Mutating a minibinder against an Erysipelothrix GNAT acetyltransferase

The target is a GNAT family acetyltransferase from Erysipelothrix.

Target sequence: MITYKQNVDLELNDVLKLYNDAGWYAYTNNPEKLMRAIKNSMITLTAWNGNQLVGLIRAVGDQETILYIQDLLILSDRQRQGIGKTLLLTLLSLYPDVRQTVLITDNNPKLIAFYKSVPMKFIEDAQGKCFVKYRKEI

Starting binder: MKEKEFTTKDLILIRLKGAKSRAYNTNPKQAKILEYIIKEIKKMDDIDEAFELIEKYYPDPDFKAFIKELRKQQ

In silico complex, binder last:
């Protein structure tokens, strides 16, 4: 049985297990910063199998005009069971009047197909451009 | 931050309210149907009754797939 929760105060070890399973070592190598980032997010939605954290989506924004989806992670042994889509569509449905909801994802065909399966599109299809600045870690 | 555990009914209502908001200007007739469904589901205690109402009045393929997946996760 999968249960879904909003804004749970997450335990460090649960977060590390999820992020390490995804190979996101840049985040888990600085666990205190990761936990602060999650705690300061506008919203987190989580999926649970009993007491086991199996999925997380995290977004920042102002609740009115902009949402940025930073993380969407599902444990690898729980993927393709609709958990990621449930998290994403629930988030989008909680903020249906937000003008701009954006994310950056890897140039990966599976990820692209996943996001095309919900009402999102490439920024170029909306006649836009995106600029990024990546800061090297200190 | 407001911590909450979602019931199955909560997840259904969240998705229906999102669909209603998106339909508001582009398909007002469908927005009214969704408003009716939301109102009736809030009164219900039996989730299977809610699923039947949705299938009857809102036969949307994506929503049907969502309900099917949600039931598998239970």
């Amino acid at each position: 049985m999968i249960t879904y929760k909003q804004n749970v105060d997450l335990e460090l070890n649960d977060v590390l297990k999820l992020y390490n399973d995804a190979g996101w070592y840049a985040y888990t190598n600085n666990p205190e910063k990761l936990m602060r980032a999650i705690k300061n997010s506008m919203i987190t939605l989580t999926a649970w199998n009993g007491n086991q954290l199996v999925g997380l989506i995290r977004a920042v924004g102002d609740q009115e005009t902009i949402l940025y989806i930073q993380d969407l992670l599902i444990l690898s042994d729980r993927q393709r069971q609709g958990i990621g889509k449930t998290l994403l569509l629930t988030l989008l449905s909680l903020y249906p009047d937000v003008r701009q909801t954006v994310l950056i994802t890897d140039n990966n065909p599976k990820l692209i197909a996943f996001y095309k399966s919900v009402p999102m599109k490439f920024i170029e299809d909306a006649q836009g451009k995106c600029f990024v600045k990546y800061r090297k870690e200190i | 931050m407001k911590e909450k555990e979602f019931t199955t009914k909560d997840l259904i209502l969240i998705r229906l309210k999102g669909a209603k908001s998106r339909a508001y200007n582009t398909n007002p007739k469908q927005a009214k149907i969704l408003e009716y469904i939301i109102k009736e589901i809030k009164k219900m205690d039996d989730i299977d009754e809610a699923f039947e109402l949705i299938e009857k009045y809102y036969p949307d393929p994506d929503f049907k797939a969502f309900i099917k997946e949600l039931r598998k996760q239970q």

All structures and binding effects described here came from computed predictions, and none was measured.

The first variant put Met1→Gln, Lys4→Glu and Phe6→Tyr into the starting binder, which served as the template. Met1 had grazed target Asn7 and Met42, Lys4 had paired its backbone with target Gln6, and Phe6 had paired with target Tyr4 while resting against Tyr4, Lys5, Gln6 and Leu45. After these mutations, predicted affinity was much lower. Gln1 and Tyr6 added hydrogen bonds, but Tyr6 left target Lys5 and Leu45, and binder Glu3 ended up near target Asp9. Extra negative charge there may have hurt.

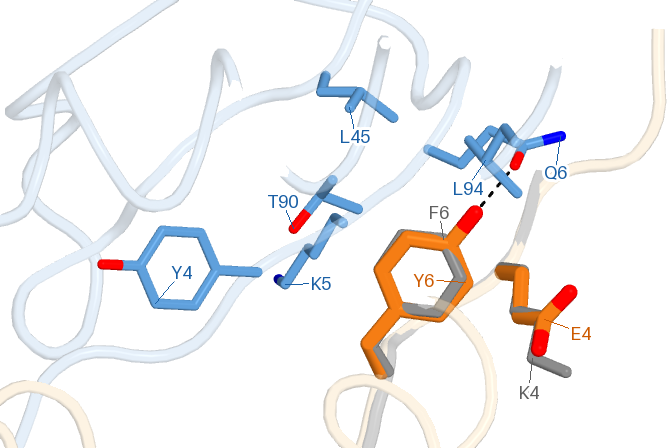
Phe6→Tyr and Lys4→Glu near target Tyr4, Lys5 and Gln6, with old side chains gray, new ones orange and target residues blue. These views use one predicted model apiece and draw its polar contacts as dashes; the text goes by what most predictions agree on, which may be fewer bonds.

Next came Glu5→Leu, Ser21→Trp and Gln74→Met. Glu5 had lain against target Lys5, Ser21 had touched target Pro96 and hydrogen-bonded to Asp97, and Gln74 had brushed the target's N-terminus. The binder ended up binding far worse in the model. Leu5 still met target Lys5 but offered no opposite charge, and bulky Trp21 covered Pro96 and Asp97 without the hydrogen bond. Either could have been costly.

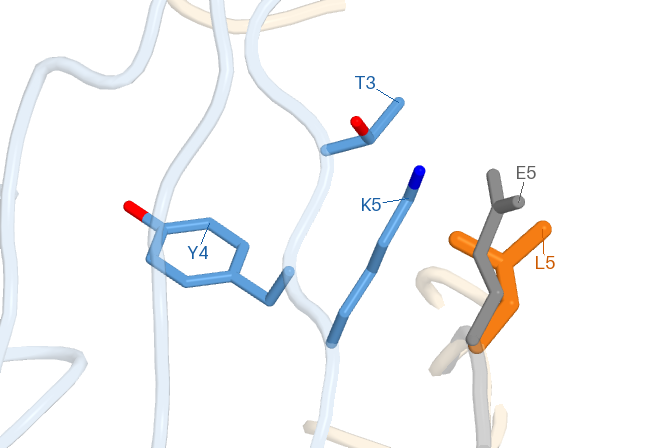
Glu5→Leu beside target Thr3, Tyr4 and Lys5.

Phe6→Tyr was then paired with Glu69→Ile, whose glutamate had sat against target Gly82. The pair kept predicted affinity about at the template's baseline. Tyr6 traded target Leu45 for a hydrogen bond to Gln6, and Ile69 reached only Gly82. Tyrosine thus seemed tolerable, pointing to the other mutations in the first variant's loss.

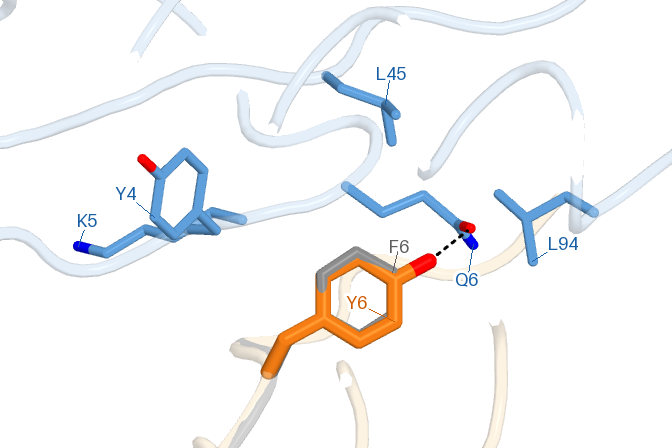
Phe6→Tyr among target Tyr4, Lys5, Gln6 and Leu45.

Another variant combined Lys2→Phe, Glu5→Arg and Arg15→Glu. Lys2 had hydrogen-bonded through its backbone to target Gln6, Glu5 had met target Lys5, and Arg15 had leaned on target Leu89. Predicted binding was far worse than the template's. The model could not place the binder reliably, so there were no new contacts to interpret, though an arginine facing target Lys5 was a plausible liability.

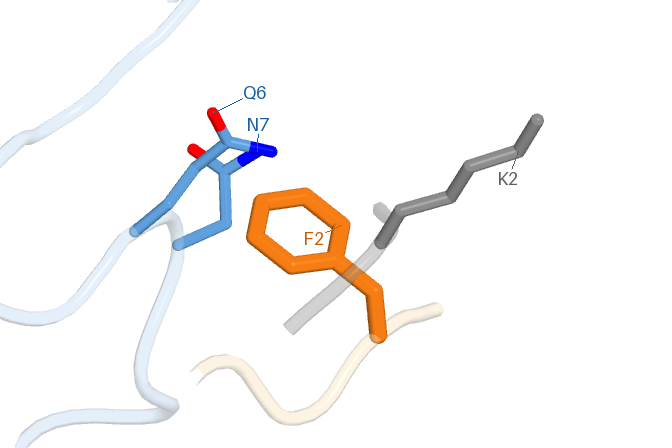
Lys2→Phe near target Gln6 and Asn7, with the variant laid onto the template's pose.

Phe6→Leu and Glu69→Tyr replaced the ring on the target's N-terminal strand and the acid beside target Gly82. The computed outcome was a wash. Leu6 kept the backbone pairing but lost target Lys5 and Leu45. Tyr69 reached target Thr86 and hydrogen-bonded to Tyr4, while binder Gln73 lost its own bond to Tyr4, so gains and losses may have cancelled.

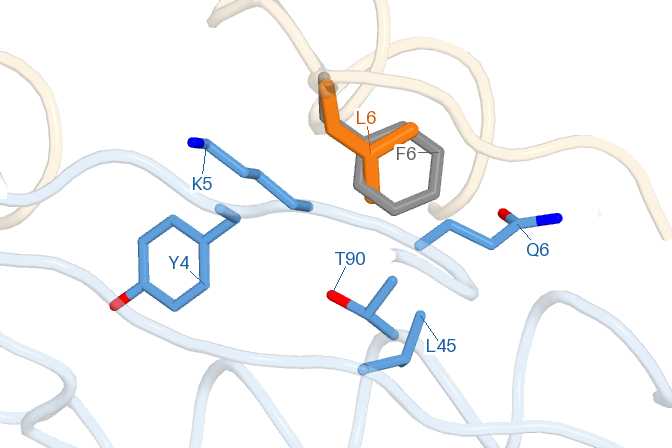
Phe6→Leu beside target Tyr4, Lys5, Gln6 and Leu45.

Ile14→Leu came with Gln74→Ile. Ile14 had nestled against Thr90, Ser93 and Leu94 on a target helix, whereas Gln74 was peripheral. The predicted effect was much weaker binding. Leu14 missed Thr90, and binder Ser21 came away from target Pro96 and Asp97. Isoleucine's branching may have seated the binder's first helix better, although the Gln74 mutation could not be excluded.

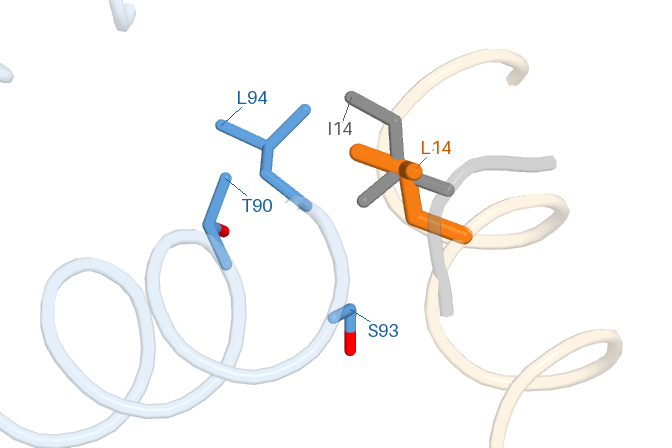
Ile14→Leu against target Thr90, Ser93 and Leu94.

Lys2→Gln, Phe6→Val and Arg22→Lys followed. The first two sites had held the target strand around Tyr4 and Gln6, and Arg22 had skimmed target Ser93. Afterward, modelled affinity was far lower. Gln2 and Lys22 made no lasting contact, Val6 fell short of target Leu45, and binder Glu5 left target Lys5. A looser hold on the strand probably outweighed the new contacts made by binder Leu11 and Phe66 on the target helix.

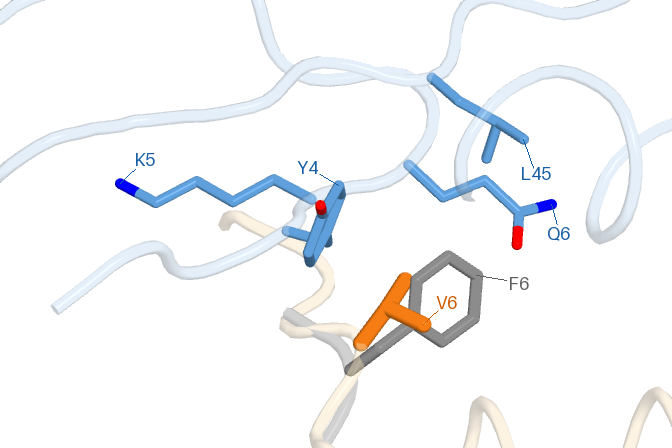
Phe6→Val near target Tyr4, Lys5, Gln6 and Leu45.

The next set was Phe6→Trp, Gln73→Asn and Gln74→Lys. Beyond the strand contacts of Phe6 and the light touch of Gln74, Gln73 had paired backbones with target Ile2 and hydrogen-bonded to Tyr4 and the Gln81 backbone. This binder was predicted to bind much worse. Trp6 reached target Leu94 and Lys74 had no stable partner. Asn73 stayed near Ile2 but lost Tyr4 and Gln81, suggesting it was too short to bridge them.

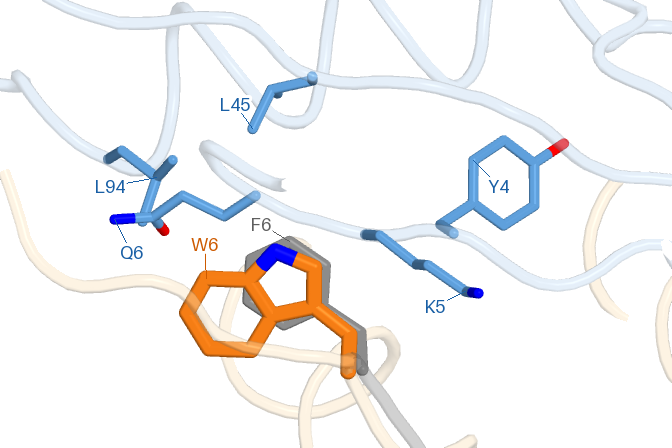
Phe6→Trp among target Tyr4, Lys5, Gln6, Leu45 and Leu94.

Glu3→Ala and Glu69→Met removed acids that had touched target Asn7 and Val8, and target Gly82, respectively. Against the template, they raised predicted affinity, and both were carried forward. Ala3 kept Val8, Met69 spread over target Gly82, Lys85 and Thr86, and binder Phe66 gained target Leu89, although Phe6 lost Leu45. Flexible, nonpolar methionine may have fitted the helix surface, while alanine removed a possible repulsion from target Asp9. Neither was tested alone.

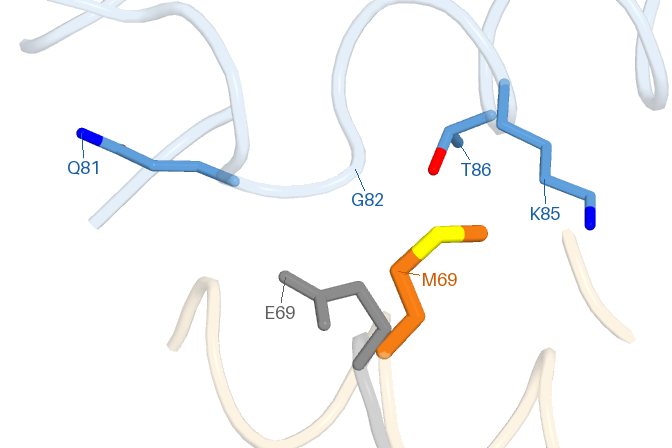
Glu69→Met beside target Gly82, Lys85 and Thr86.

The new template received Lys4→Glu, Ser21→Asp and Leu70→Phe. Lys4 had paired with target Gln6, Ser21 had engaged target Pro96 and Asp97, and Leu70 had grazed target Thr86. Modelled binding was far below the template's. Glu4 added contact with Gln6, but Asp21 lost the bond to Asp97 and Phe70 found no stable partner. Binder Phe66 and Met69 also shed helix contacts. An acid next to target Asp97 was one likely problem.

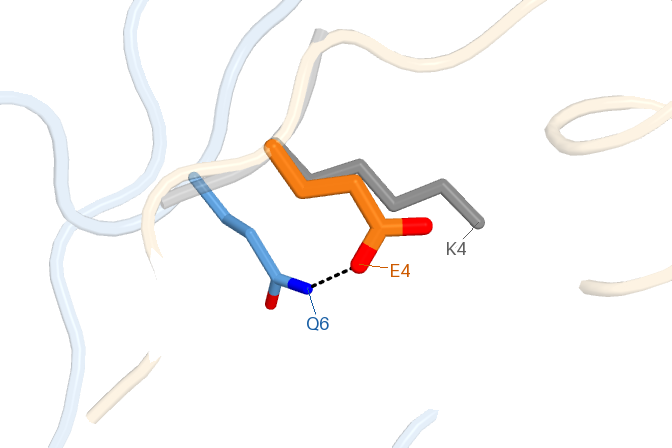
Lys4→Glu beside target Gln6.

Then came Lys2→Pro, Arg15→Asn and Asn27→Asp. Lys2 had used its backbone to hold target Gln6, Arg15 had rested on target Leu89, and Asn27 had no regular partner. The predicted outcome was a gain, and this variant became the template. Pro2 kept the backbone bond and Asp27 stayed out of contact. Asn15 retained Leu89 and hydrogen-bonded to target Thr90 and Ser93, while binder Met1 and Arg22 gained target Tyr95 and Pro119. A short amide plausibly suited those hydroxyls, and proline may have stiffened the tail, but their shares could not be separated.

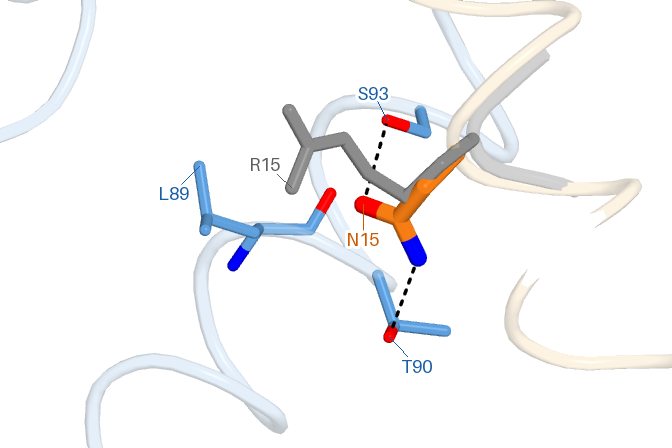
Arg15→Asn against target Leu89, Thr90 and Ser93.

Arg22→Phe was tried with Gln73→Leu. Arg22 had touched target Pro119, and by now the hydrogen bonds of Gln73 also included target Thr86 and the Gly82 backbone. The likely effect, as modelled, was weaker binding. Phe22 spread over target Leu92, Pro96 and Pro119, but Leu73 kept only Ile2. A nonpolar side chain could not replace the amide's bonds, which probably mattered more than the added packing.

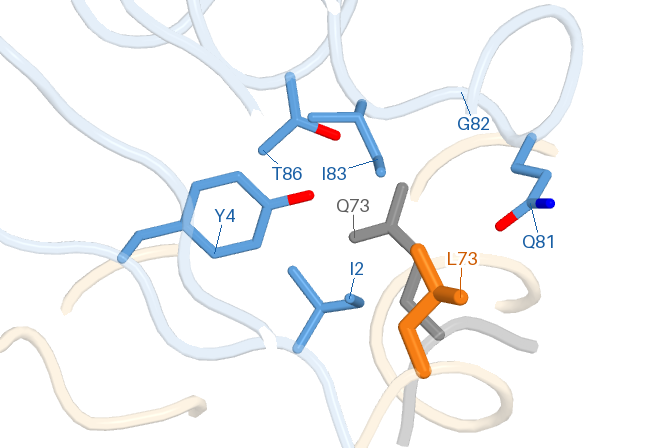
Gln73→Leu near target Ile2, Tyr4, Gln81, Gly82 and Thr86.

Met1→Val, Lys4→Ser and Phe66→Met were made together. Met1 had lain on target Gln6 and Tyr95, Lys4 had paired with Gln6, and Phe66 had covered target Thr86 and Leu89. After the mutations, computed affinity was much lower. Val1 kept only a backbone bond to target Asn7, Ser4 added a bond to Gln6, and Met66 hardly reached Thr86. Losing the ring's broad contact with the helix may have contributed.

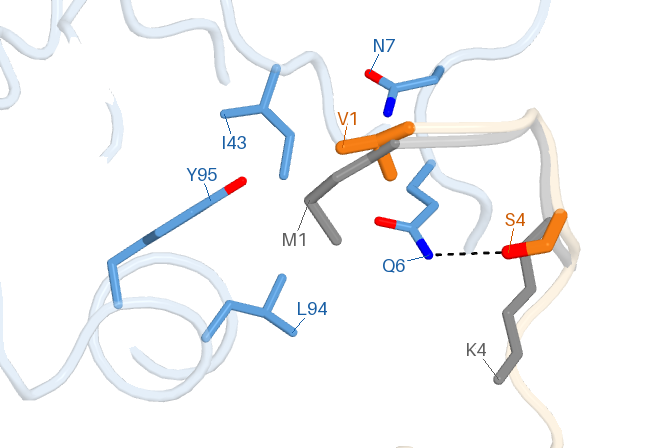
Met1→Val and Lys4→Ser near target Gln6, Asn7 and Tyr95.

Glu5→Arg, Phe66→Tyr and Gln73→Asn altered the partners of target Lys5, of Thr86 and Leu89, and of the polar site around Tyr4. The binder ended up with far poorer predicted binding. Arg5 lay against target Thr3 and the like-charged Lys5, Tyr66 lost Leu89, and Asn73 held only Ile2. Each was a credible cause.

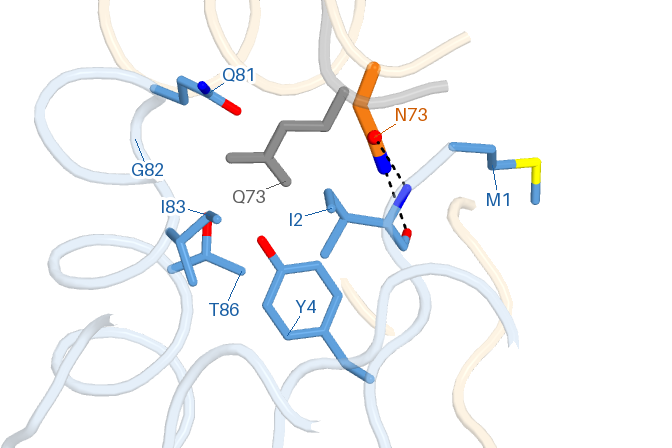
Gln73→Asn near target Ile2, Tyr4, Gln81, Gly82 and Thr86.

Lys4→Arg and Asn25→Arg changed the backbone partner of target Gln6 and a residue with no persistent contact. They left predicted affinity near baseline. Arg4 kept the pairing and leaned on Gln6, while Arg25 engaged nothing consistently. Preserving both the backbone bond and the charge at position 4 was apparently enough.

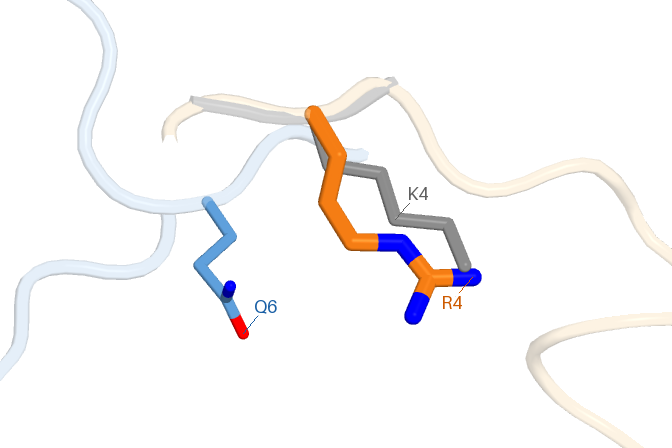
Lys4→Arg beside target Gln6.

Phe6→Leu returned with Gln73→Asp, replacing the ring over target Tyr4, Lys5 and Gln6 and the amide bridging strand and helix. Predicted binding was worse than the template's. Leu6 lost Lys5, and Asp73 merely touched target Ile2, with its hydrogen bonds gone. Since Leu6 had appeared in a neutral variant, the short acid was the stronger suspect.

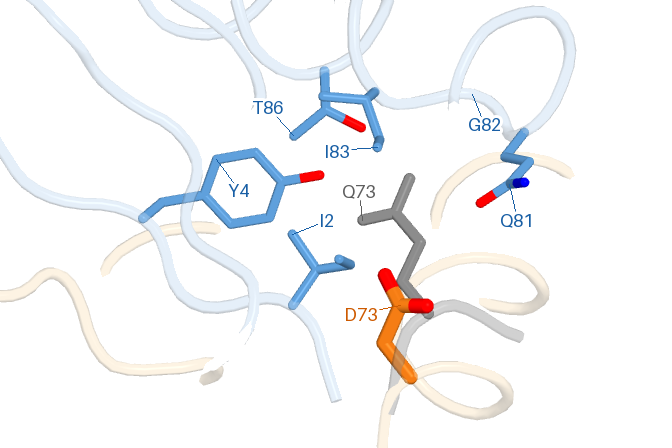
Gln73→Asp near target Ile2, Tyr4, Gln81, Gly82 and Thr86.

Met1→Ser was combined with Lys4→Arg. Both old residues had contacted target Gln6, and Met1 had also reached Tyr95 and Asn7. The modelled result was essentially a draw. Ser1 kept only the backbone bond to Asn7, and Arg4 again leaned on Gln6. The methionine side chain seemed dispensable, shifting suspicion for the earlier Met1→Val variant's loss toward its other mutations.

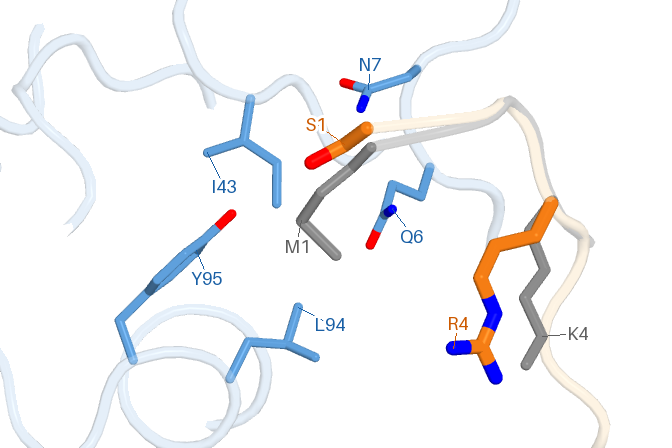
Met1→Ser and Lys4→Arg near target Gln6, Asn7 and Tyr95.

Leu70→Val and Arg71→Ile changed a residue that had skimmed target Thr86 and one without a stable partner. Binding was expected to get neither stronger nor weaker. Val70 still only brushed Thr86 and Ile71 remained unengaged, consistent with both lying at the margin of the interface.

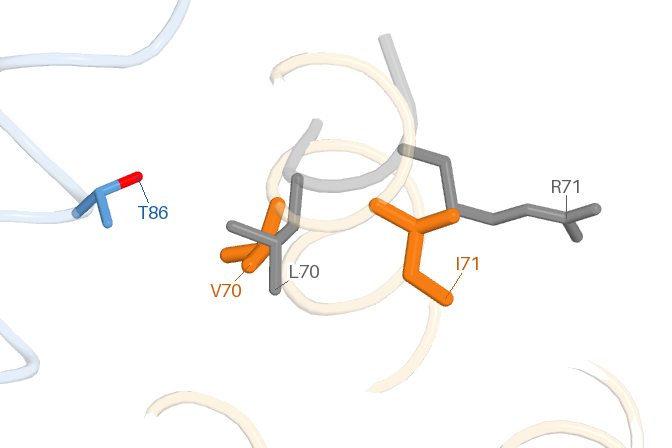
Leu70→Val and Arg71→Ile near target Thr86.

The best design was therefore the template carrying Lys2→Pro, Glu3→Ala, Arg15→Asn, Asn27→Asp and Glu69→Met. It had a confidently modelled interface and was predicted to bind far better than the starting binder.

Final binder: MPAKEFTTKDLILINLKGAKSRAYNTDPKQAKILEYIIKEIKKMDDIDEAFELIEKYYPDPDFKAFIKMLRKQQ

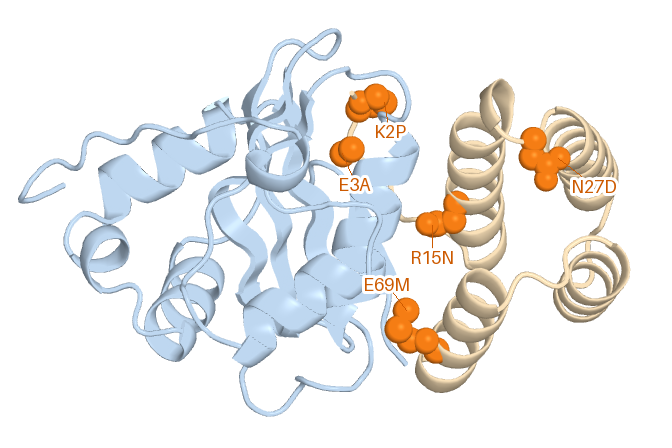
The final complex, with the target pale blue, the binder pale orange and side chains that differ from the start as orange spheres.

Overall, the predictions favored a binder that gripped both the target's N-terminal strand and the neighboring helix. Along the strand, that meant backbone bonds from binder positions 1, 2, 4 and 6, with proline accepted at 2, a small neutral residue at 3, lysine or arginine at 4, glutamate at 5 and phenylalanine at 6, where tyrosine and leucine seemed tolerable. Binder Leu11 also rested on target Tyr4. Against the helix, they favored nonpolar Ile14, Phe66 and Met69, plus a short hydrogen-bonding amide at 15. Glutamine at 73 tied strand to helix, and every variant that shortened it or made it nonpolar lost predicted affinity.

The predictions argued against an acid at binder position 4, a nonpolar or positive residue facing target Lys5, and bulk or negative charge at 21 near target Asp97. These warnings all came from combined mutations, so they remained inferences.